The target is a Uma2 family endonuclease from Cytophagales, or possibly one domain of it. The site spans a stretch of helix and loop, with several hydrophobic side chains, and the neighboring strands, where backbone is available for hydrogen bonding.

Target sequence: MGSSSLRAIIVYYLTGFISRFIDEDTYNVLVNEAGLHLDHRTNLANDIAIFEQTVLPGNRISKKYADVPPKIAIEVDIEADVAEMTETGYIYKKTRKLFDFGVQKIIWVLTDAQVVMIATPERIETVNWDKDVEIMDGNAFNIGAYLTKKGISIP

The starting design is a helical minibinder of 67 residues: MTEDARRLIEAVRRGEPAFIVAGSWVKRQPGLSKAQRREVFRDLLLALNRGDAAEVDRVVREARRLQ

Folding the sequences together gives this model.
């Protein structure tokens, strides 16, 4: 239904961070549960999705879900508890579907575990969210630093 | 080193995703509260990801102590 204030402020931070470095002539950035139509039976959504303009040009922006893959997808949390087996299965399954669709990199921010998972088709790396994490082209965000700067303490 | 820690490390070295390995193991542990499962999962995941065998073993022992 609605998102927690923590999830929402992290999505806001990441969106703003991306907007400051992204080349708008080269990329389209979709936010707010950007819908993906993988096939006639499968739709997924991402909190933030970065598309190359050559893959999703402006004339393809419409009232329909995108049917081409983003280059980079970013997910902040999931609805269910991260510590549950079902949640890790959900993350793995969605990650595999996005890679099969053609996504090159997926960044998962998990607020309960306070980690960032960086997935490519070759590997999944996990770091504490107080570390710099690169989105692209040397541009790295830091969730922990942002939260500290805002005076937000998560136990 | 505990046998569980050894098996977890081997699974990740074989190429199984660390978060799946950690999540599956934590789910099988009886008697942990929801908060305890989250903390054990986080610690185990980070230790497995960086290959810290001593920390993997510590987390396994702590999870057993909490049961």

Binder helix 2 lays F19 and I20 against the target's Y92 and its surroundings, while helix 3 runs from the target's D112 to the strand carrying T126. Throughout, residues numbered 80 or above are the target's and the rest are the binder's. All structures here are predictions, and the effect of each change is inferred from a computed interface score, with nothing measured. Each trial is compared with the template, the best design up to that point.

Trial 1 combines K27R and N49D. K27, in helix 2, rests on the target's M85, while N49, in helix 3, lies against E125 and T126 and hydrogen-bonds to the T126 backbone. The modelled interaction gets much stronger, and this becomes the template. Both new residues keep the same partners, so the contacts do not explain the gain. Aspartate may accept the backbone hydrogen bond better, but either mutation could be responsible.

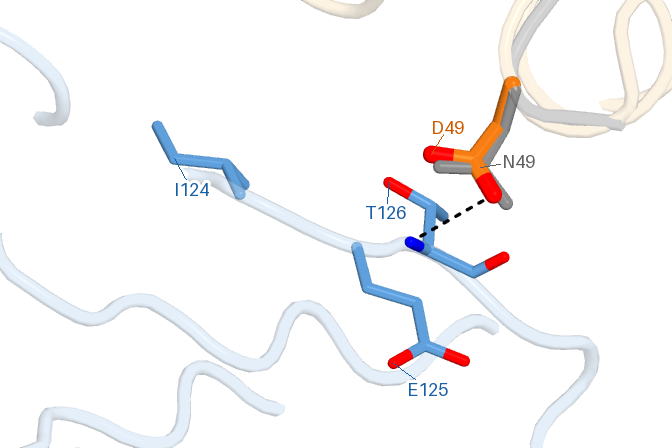
N49D beside the target's I124, E125 and T126, with the old side chain gray, the new one orange and target residues blue. These views use one predicted model apiece and draw its polar contacts as dashes; the discussion ignores those that don't recur across predictions.

Trial 2 makes I9M and A11K in helix 1, G31R in a loop and L66R in helix 4, all at positions without steady target contact. The calculation favors the set, and all four are carried forward. The new side chains stay clear of the target too, but helix 2 settles differently: F19 trades T88 for M85, and I20 trades T88 for T86 and E87. The benefit is presumably indirect.

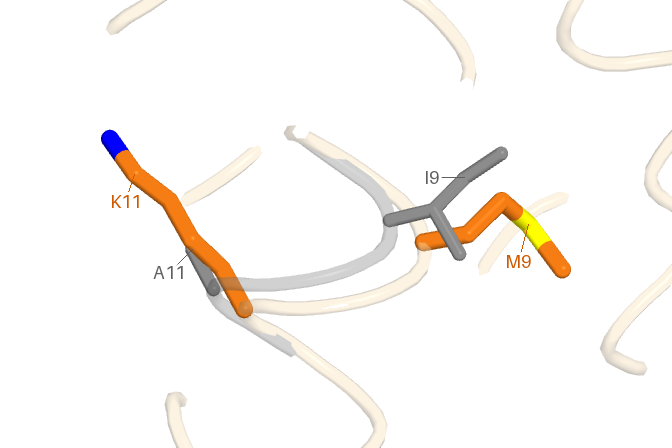
I9M and A11K, with no target residue near enough to draw.

Trial 3 tests R27T and R38K. R27 now hydrogen-bonds to the backbone of the target's V82 and M85 and leans on V82 and T86; R38, in helix 3, touches D112. The pair is predicted to be harmless but no help, so the template stands. T27 keeps only V82, while K38 forms a salt bridge with D112 and a hydrogen bond to the P155 backbone. Losses and gains may cancel.

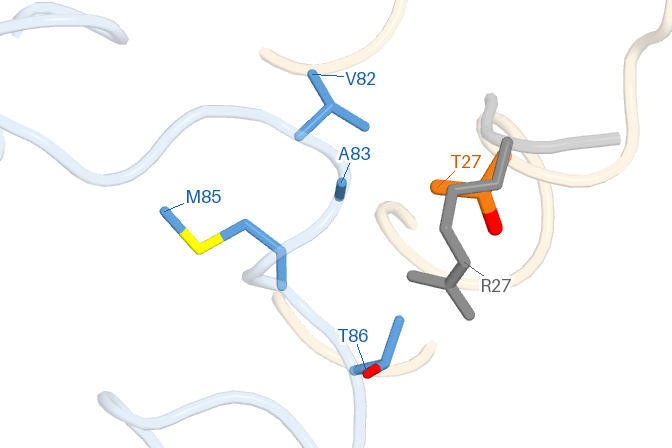
R27T with the target's V82, A83, M85 and T86.

Trial 4 pairs V26T with R27V, changing two helix 2 neighbors that both touch the target's V82. The result is far inferior by the score. T26 moves to A83, V27 to M85, and F19 and I20 slip back onto T88. Since threonine at 27 was tolerated alongside K38, lost hydrogen bonds alone seem an unlikely cause; giving up the nonpolar cover of V82 may matter more.

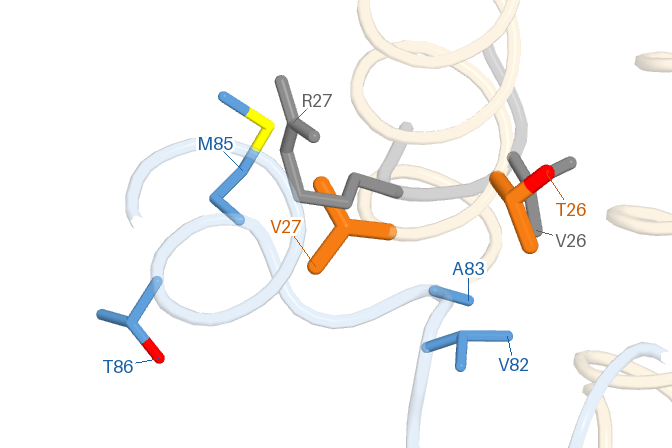
V26T and R27V with the target's V82, A83, M85 and T86.

Trial 5 brings F19D and D49N. F19 sits among the target's M85, I91, Y92, M117 and I124, and D49 holds the T126 backbone. The calculation strongly disfavors the variant and cannot place it reliably. A carboxylate in that hydrophobic pocket would be costly to strip of water, which makes F19D the natural suspect, although the reversion at 49 may contribute.

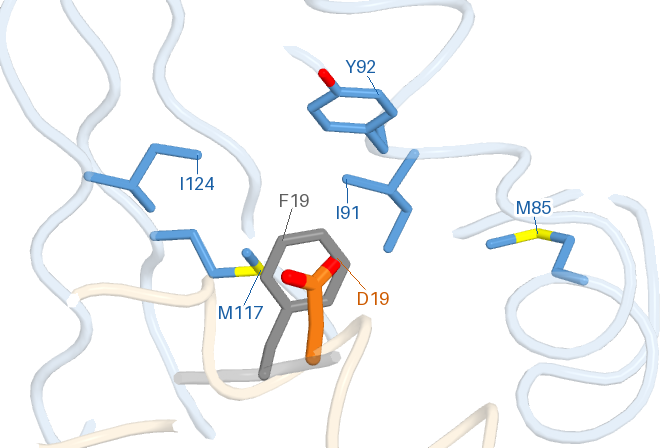
F19D with the target's M85, I91, Y92, M117 and I124.

Trial 6 makes S24W, K34R, L45F and D49E. S24 grazes the target's M85 and K34 grazes D81, while L45 and D49 both lie on T126. The modelled interaction gets far weaker, with no dependable binding mode. Every replacement is larger than the original, so crowding is plausible, and glutamate may overreach the backbone hydrogen bond. No single culprit can be picked out.

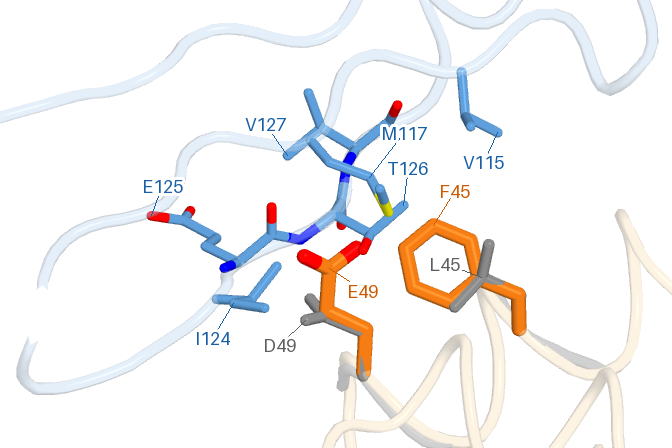
D49E and L45F, overlaid on the earlier design's pose, with the target's V115, M117 and I124 through V127.

Trial 7 joins G23A to D49N. G23, in helix 2, is just within reach of the target's V82 and M85, and D49 contacts E125 and T126. Together they are predicted to be very harmful. N49 keeps the same contacts, hydrogen bond included, but A23 meets T88, I20 leaves T86 and E87 for T88, and F19 loses M85. Even a methyl group may push helix 2 off its seat, though the loss of aspartate could also count.

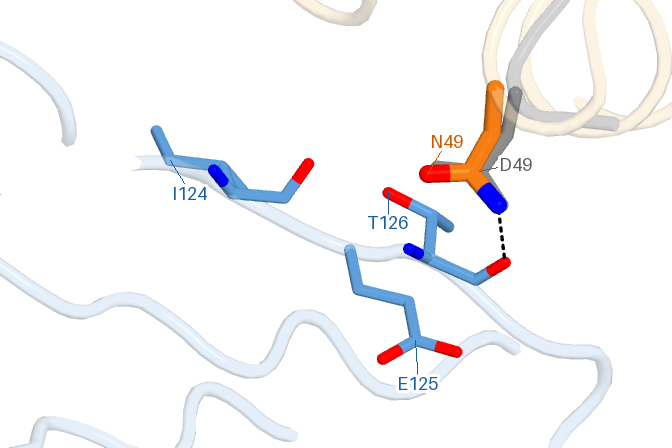
D49N with the target's I124, E125 and T126.

Trial 8 tries R27M and A63V. R27 supplies its backbone hydrogen bonds at the target's V82 and M85, whereas A63, in helix 4, has no steady contact. This variant is superior by the score and becomes the template. M27 lies across V82 and A83, R37 now reaches V82, and P17 meets I124; V63 stays off the target. A flexible, nonpolar side chain probably suits this small hydrophobic patch well enough to make the hydrogen bonds dispensable.

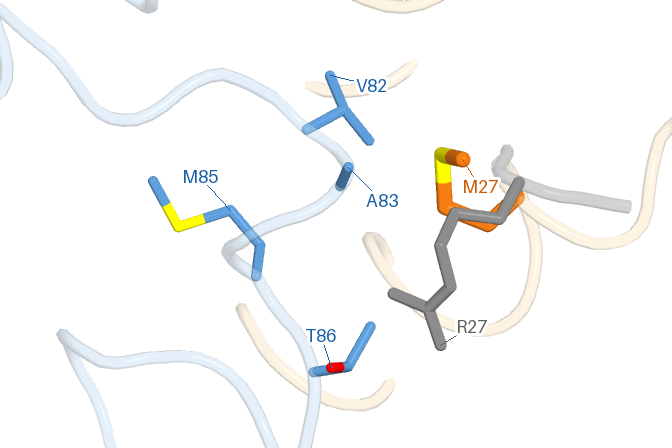
R27M with the target's V82, A83, M85 and T86.

Trial 9 introduces F19I and G23Y, at the ring in the target's hydrophobic pocket and the glycine that skims V82, M85 and T86. The modelled interaction weakens sharply, and the binder's position becomes uncertain. Isoleucine may fill the pocket less well than a flat ring, and tyrosine demands a great deal of room where there seems to be little.

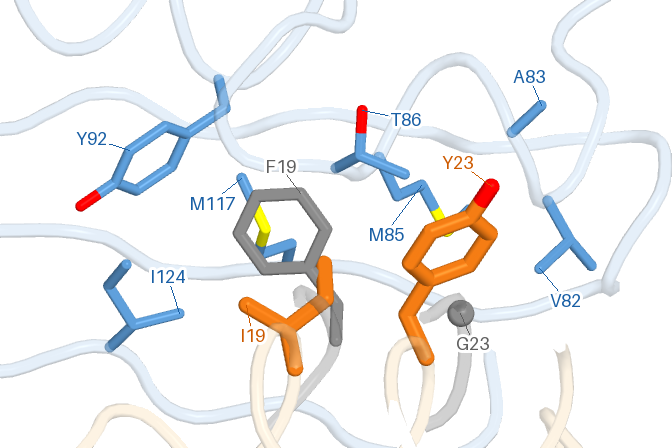
F19I and G23Y with the target's V82, A83, M85, T86, Y92, M117 and I124.

Trial 10 makes P17A and L46V. P17, in the loop before helix 2, touches the target's I124, and L46, in helix 3, spans V115, T126, V127 and N128. The calculation heavily disfavors the pair. A17 hardly reaches I124, while V46 loses T126 and only brushes the rest. Both smaller side chains likely leave gaps, and losing proline may loosen the loop.

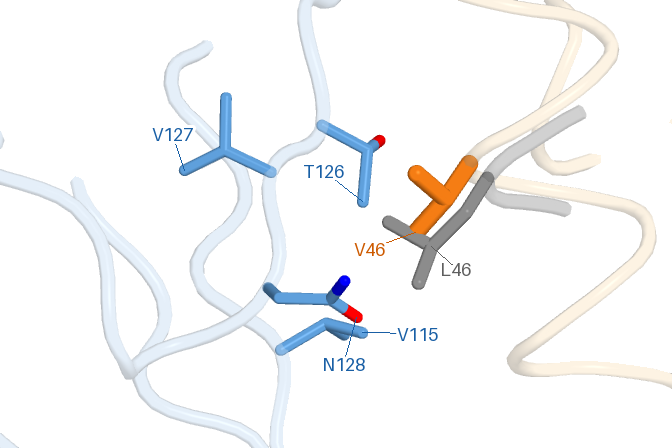
L46V with the target's V115, T126, V127 and N128.

Trial 11 combines I20D and L46N. I20 rests on the target's T86, E87 and Y92, and L46 on the strands around V115 and V127. The score ranks the variant as far inferior, and no convincing complex emerges. Two hydrophobic contacts turn polar at once, and aspartate would also face the like charge of E87.

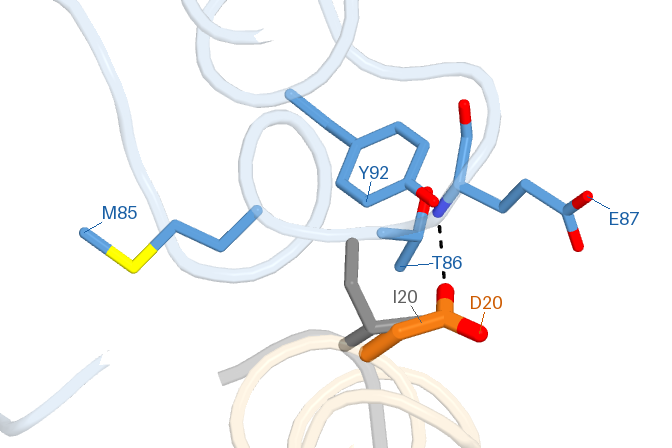
I20D with the target's M85, T86, E87 and Y92.

Trial 12 tests P17N and R37K; P17 lies against the target's I124 and R37, in helix 3, against V82. The change is predicted to be severely harmful, leaving the docking unresolved. Lysine keeps the charge, so suspicion falls more on proline, whose rigid ring may position the start of helix 2. That fits trial 10, though neither trial isolates it.

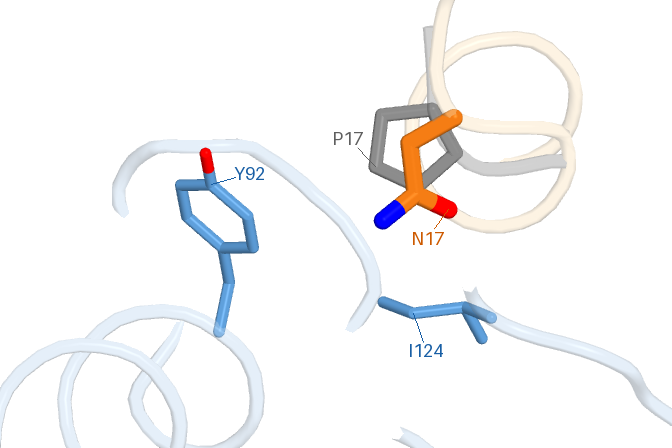
P17N with the target's Y92 and I124.

Trial 13 makes I20Y, G23Q, K34H and R42H. I20 and G23 face the target's loop around T86, K34 forms a salt bridge with D81, and R42 hydrogen-bonds to N128 and the A113 backbone. The modelled interaction gets much weaker, and the binder has no trustworthy placement. Added bulk probably crowds helix 2, while the shorter, mostly neutral histidines would struggle to replace either polar link.

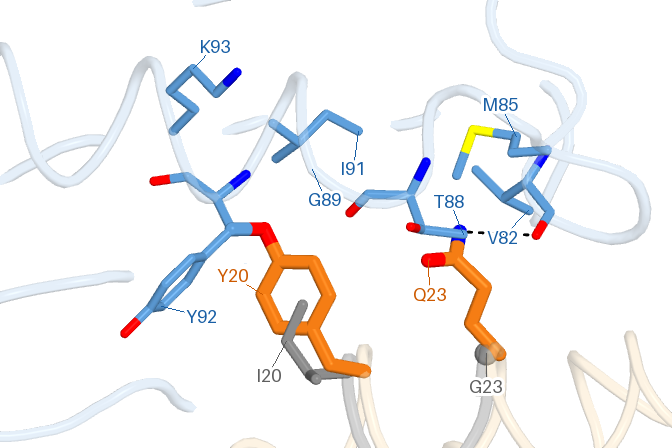
I20Y and G23Q with the target's V82, M85, T88, G89, I91, Y92 and K93.

Trial 14 changes helix 3 with R38Y and F41H. R38 touches the target's D112, and F41 covers V82, M85 and A113. These are strongly disfavored by the calculation. Y38 reaches A80, D112 and A113, hydrogen-bonding to the A113 backbone, but H41 loses A113 and R42 loses both its hydrogen bonds. Tyrosine may displace R42, and histidine is likely a poorer match for a nonpolar surface.

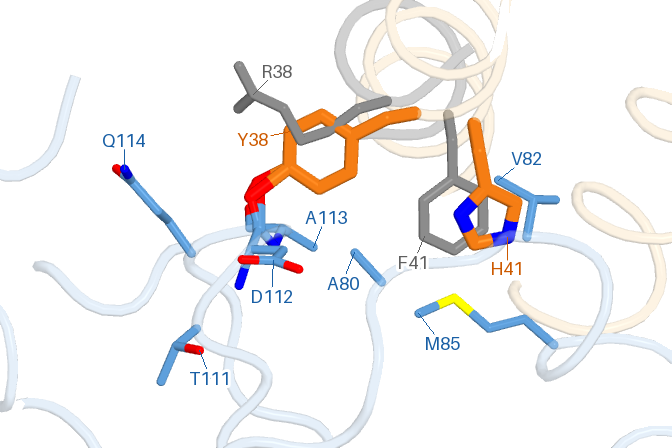
R38Y and F41H with the target's A80, V82, M85 and T111 through Q114.

Trial 15 brings I20L, R37I, R38G and L46F. I20 touches the target's T86, E87 and Y92, R37 touches V82, R38 touches D112, and L46 lies over the strands. By the score, the outcome is markedly inferior. L20 and I37 keep their partners, but G38 abandons D112, F46 loses T126, and R42 lets go of N128. D49 now sits unfavorably near the like charge of E125. The larger ring and the helix-weakening glycine may together shift helix 3.

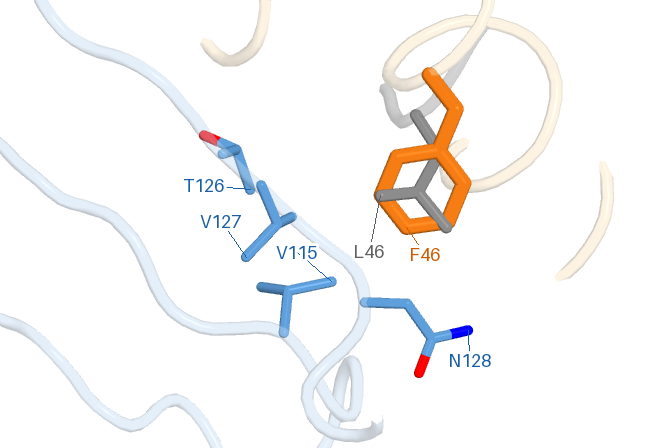
L46F with the target's V115, T126, V127 and N128.

Trial 16 pairs D43E in helix 3 with V63A in helix 4, neither position being in steady contact with the target. The modelled interaction is essentially unchanged, and the template is kept. Both new residues stay off the target, and R37 loses V82. That V63 can be undone so cheaply suggests M27 carried the gain in trial 8, provided E43 is not compensating.

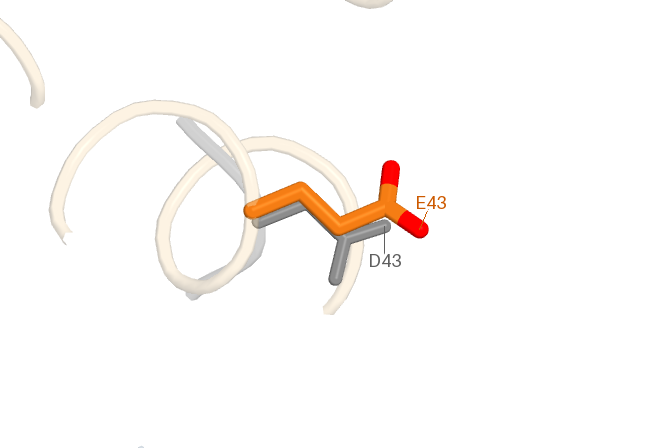
D43E, with no target residue near enough to draw.

Trial 17 makes I20F, F41H, L45M and L46M, altering the binder's hydrophobic contacts with the target's Y92, V82, T126 and V115, respectively. The combination is predicted to be very harmful. F20 spreads into the pocket, while F19 gives up I91, Y92 and I124 for L110 and T126. H41 again loses A113, M45 keeps T126, and M46 holds only V127. The two rings appear to compete for one pocket, while helix 3 loses some of its fit.

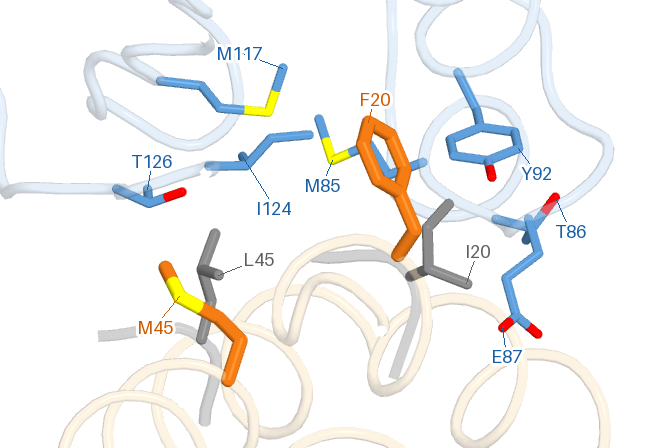
I20F and L45M with the target's M85, T86, E87, Y92, M117, I124 and T126.

Trial 18 combines I20E and L46N, replacing the isoleucine beside the target's E87 and Y92 and the leucine over V115 and V127. The calculation again finds a far weaker interaction and no settled arrangement. The longer acid fares as aspartate did, probably for similar reasons, but both trials share L46N, which could account for either loss.

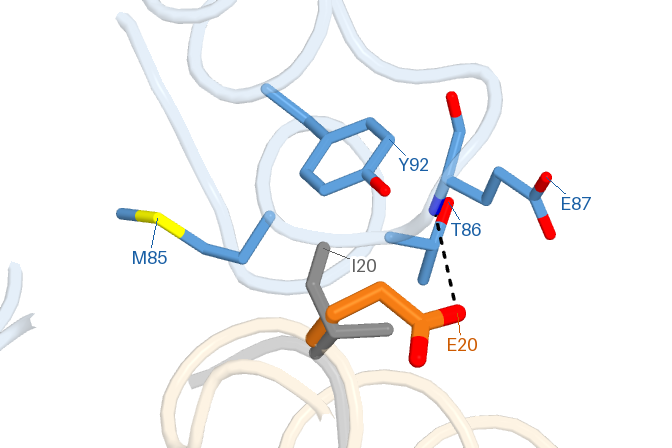
I20E with the target's M85, T86, E87 and Y92.

The best design overall comes from trial 8. It carries I9M, A11K, K27M, G31R, N49D, A63V and L66R, is far superior to the start by the score, and has a confidently predicted interface.

Final sequence: MTEDARRLMEKVRRGEPAFIVAGSWVMRQPRLSKAQRREVFRDLLLALDRGDAAEVDRVVREVRRRQ

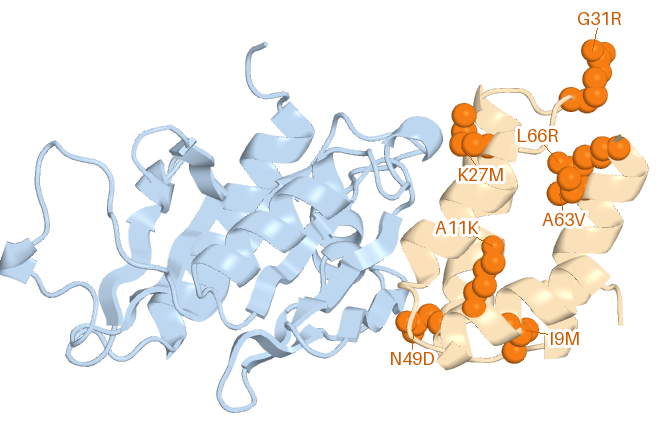
The final complex, target pale blue and binder pale orange, with side chains that differ from the start as orange spheres.

For this target, the predictions favor a hydrophobic core with polar links at its edges, though every trial changed several residues and individual assignments remain inferences. On binder helix 2, they favor phenylalanine at 19 in the pocket of M85, I91, Y92, M117 and I124, flanked by proline at 17 and isoleucine at 20. Glycine at 23 seems to allow a close approach, and nonpolar V26 and M27 suit the target's V82.

On helix 3, the favored designs keep F41 over V82, M85 and A113, and leucines at 45 and 46 on the strands. Around these, K34 pairs with the target's D81, arginine or lysine at 38 meets D112, R42 bonds to A113 and N128, and aspartate at 49 holds the T126 backbone.

The predictions argue against acids at 19 or 20, a second ring at 20, any side chain at 23, histidine at 41, and resizing or adding polarity at 46. New contacts are expected to help little if they displace these anchors.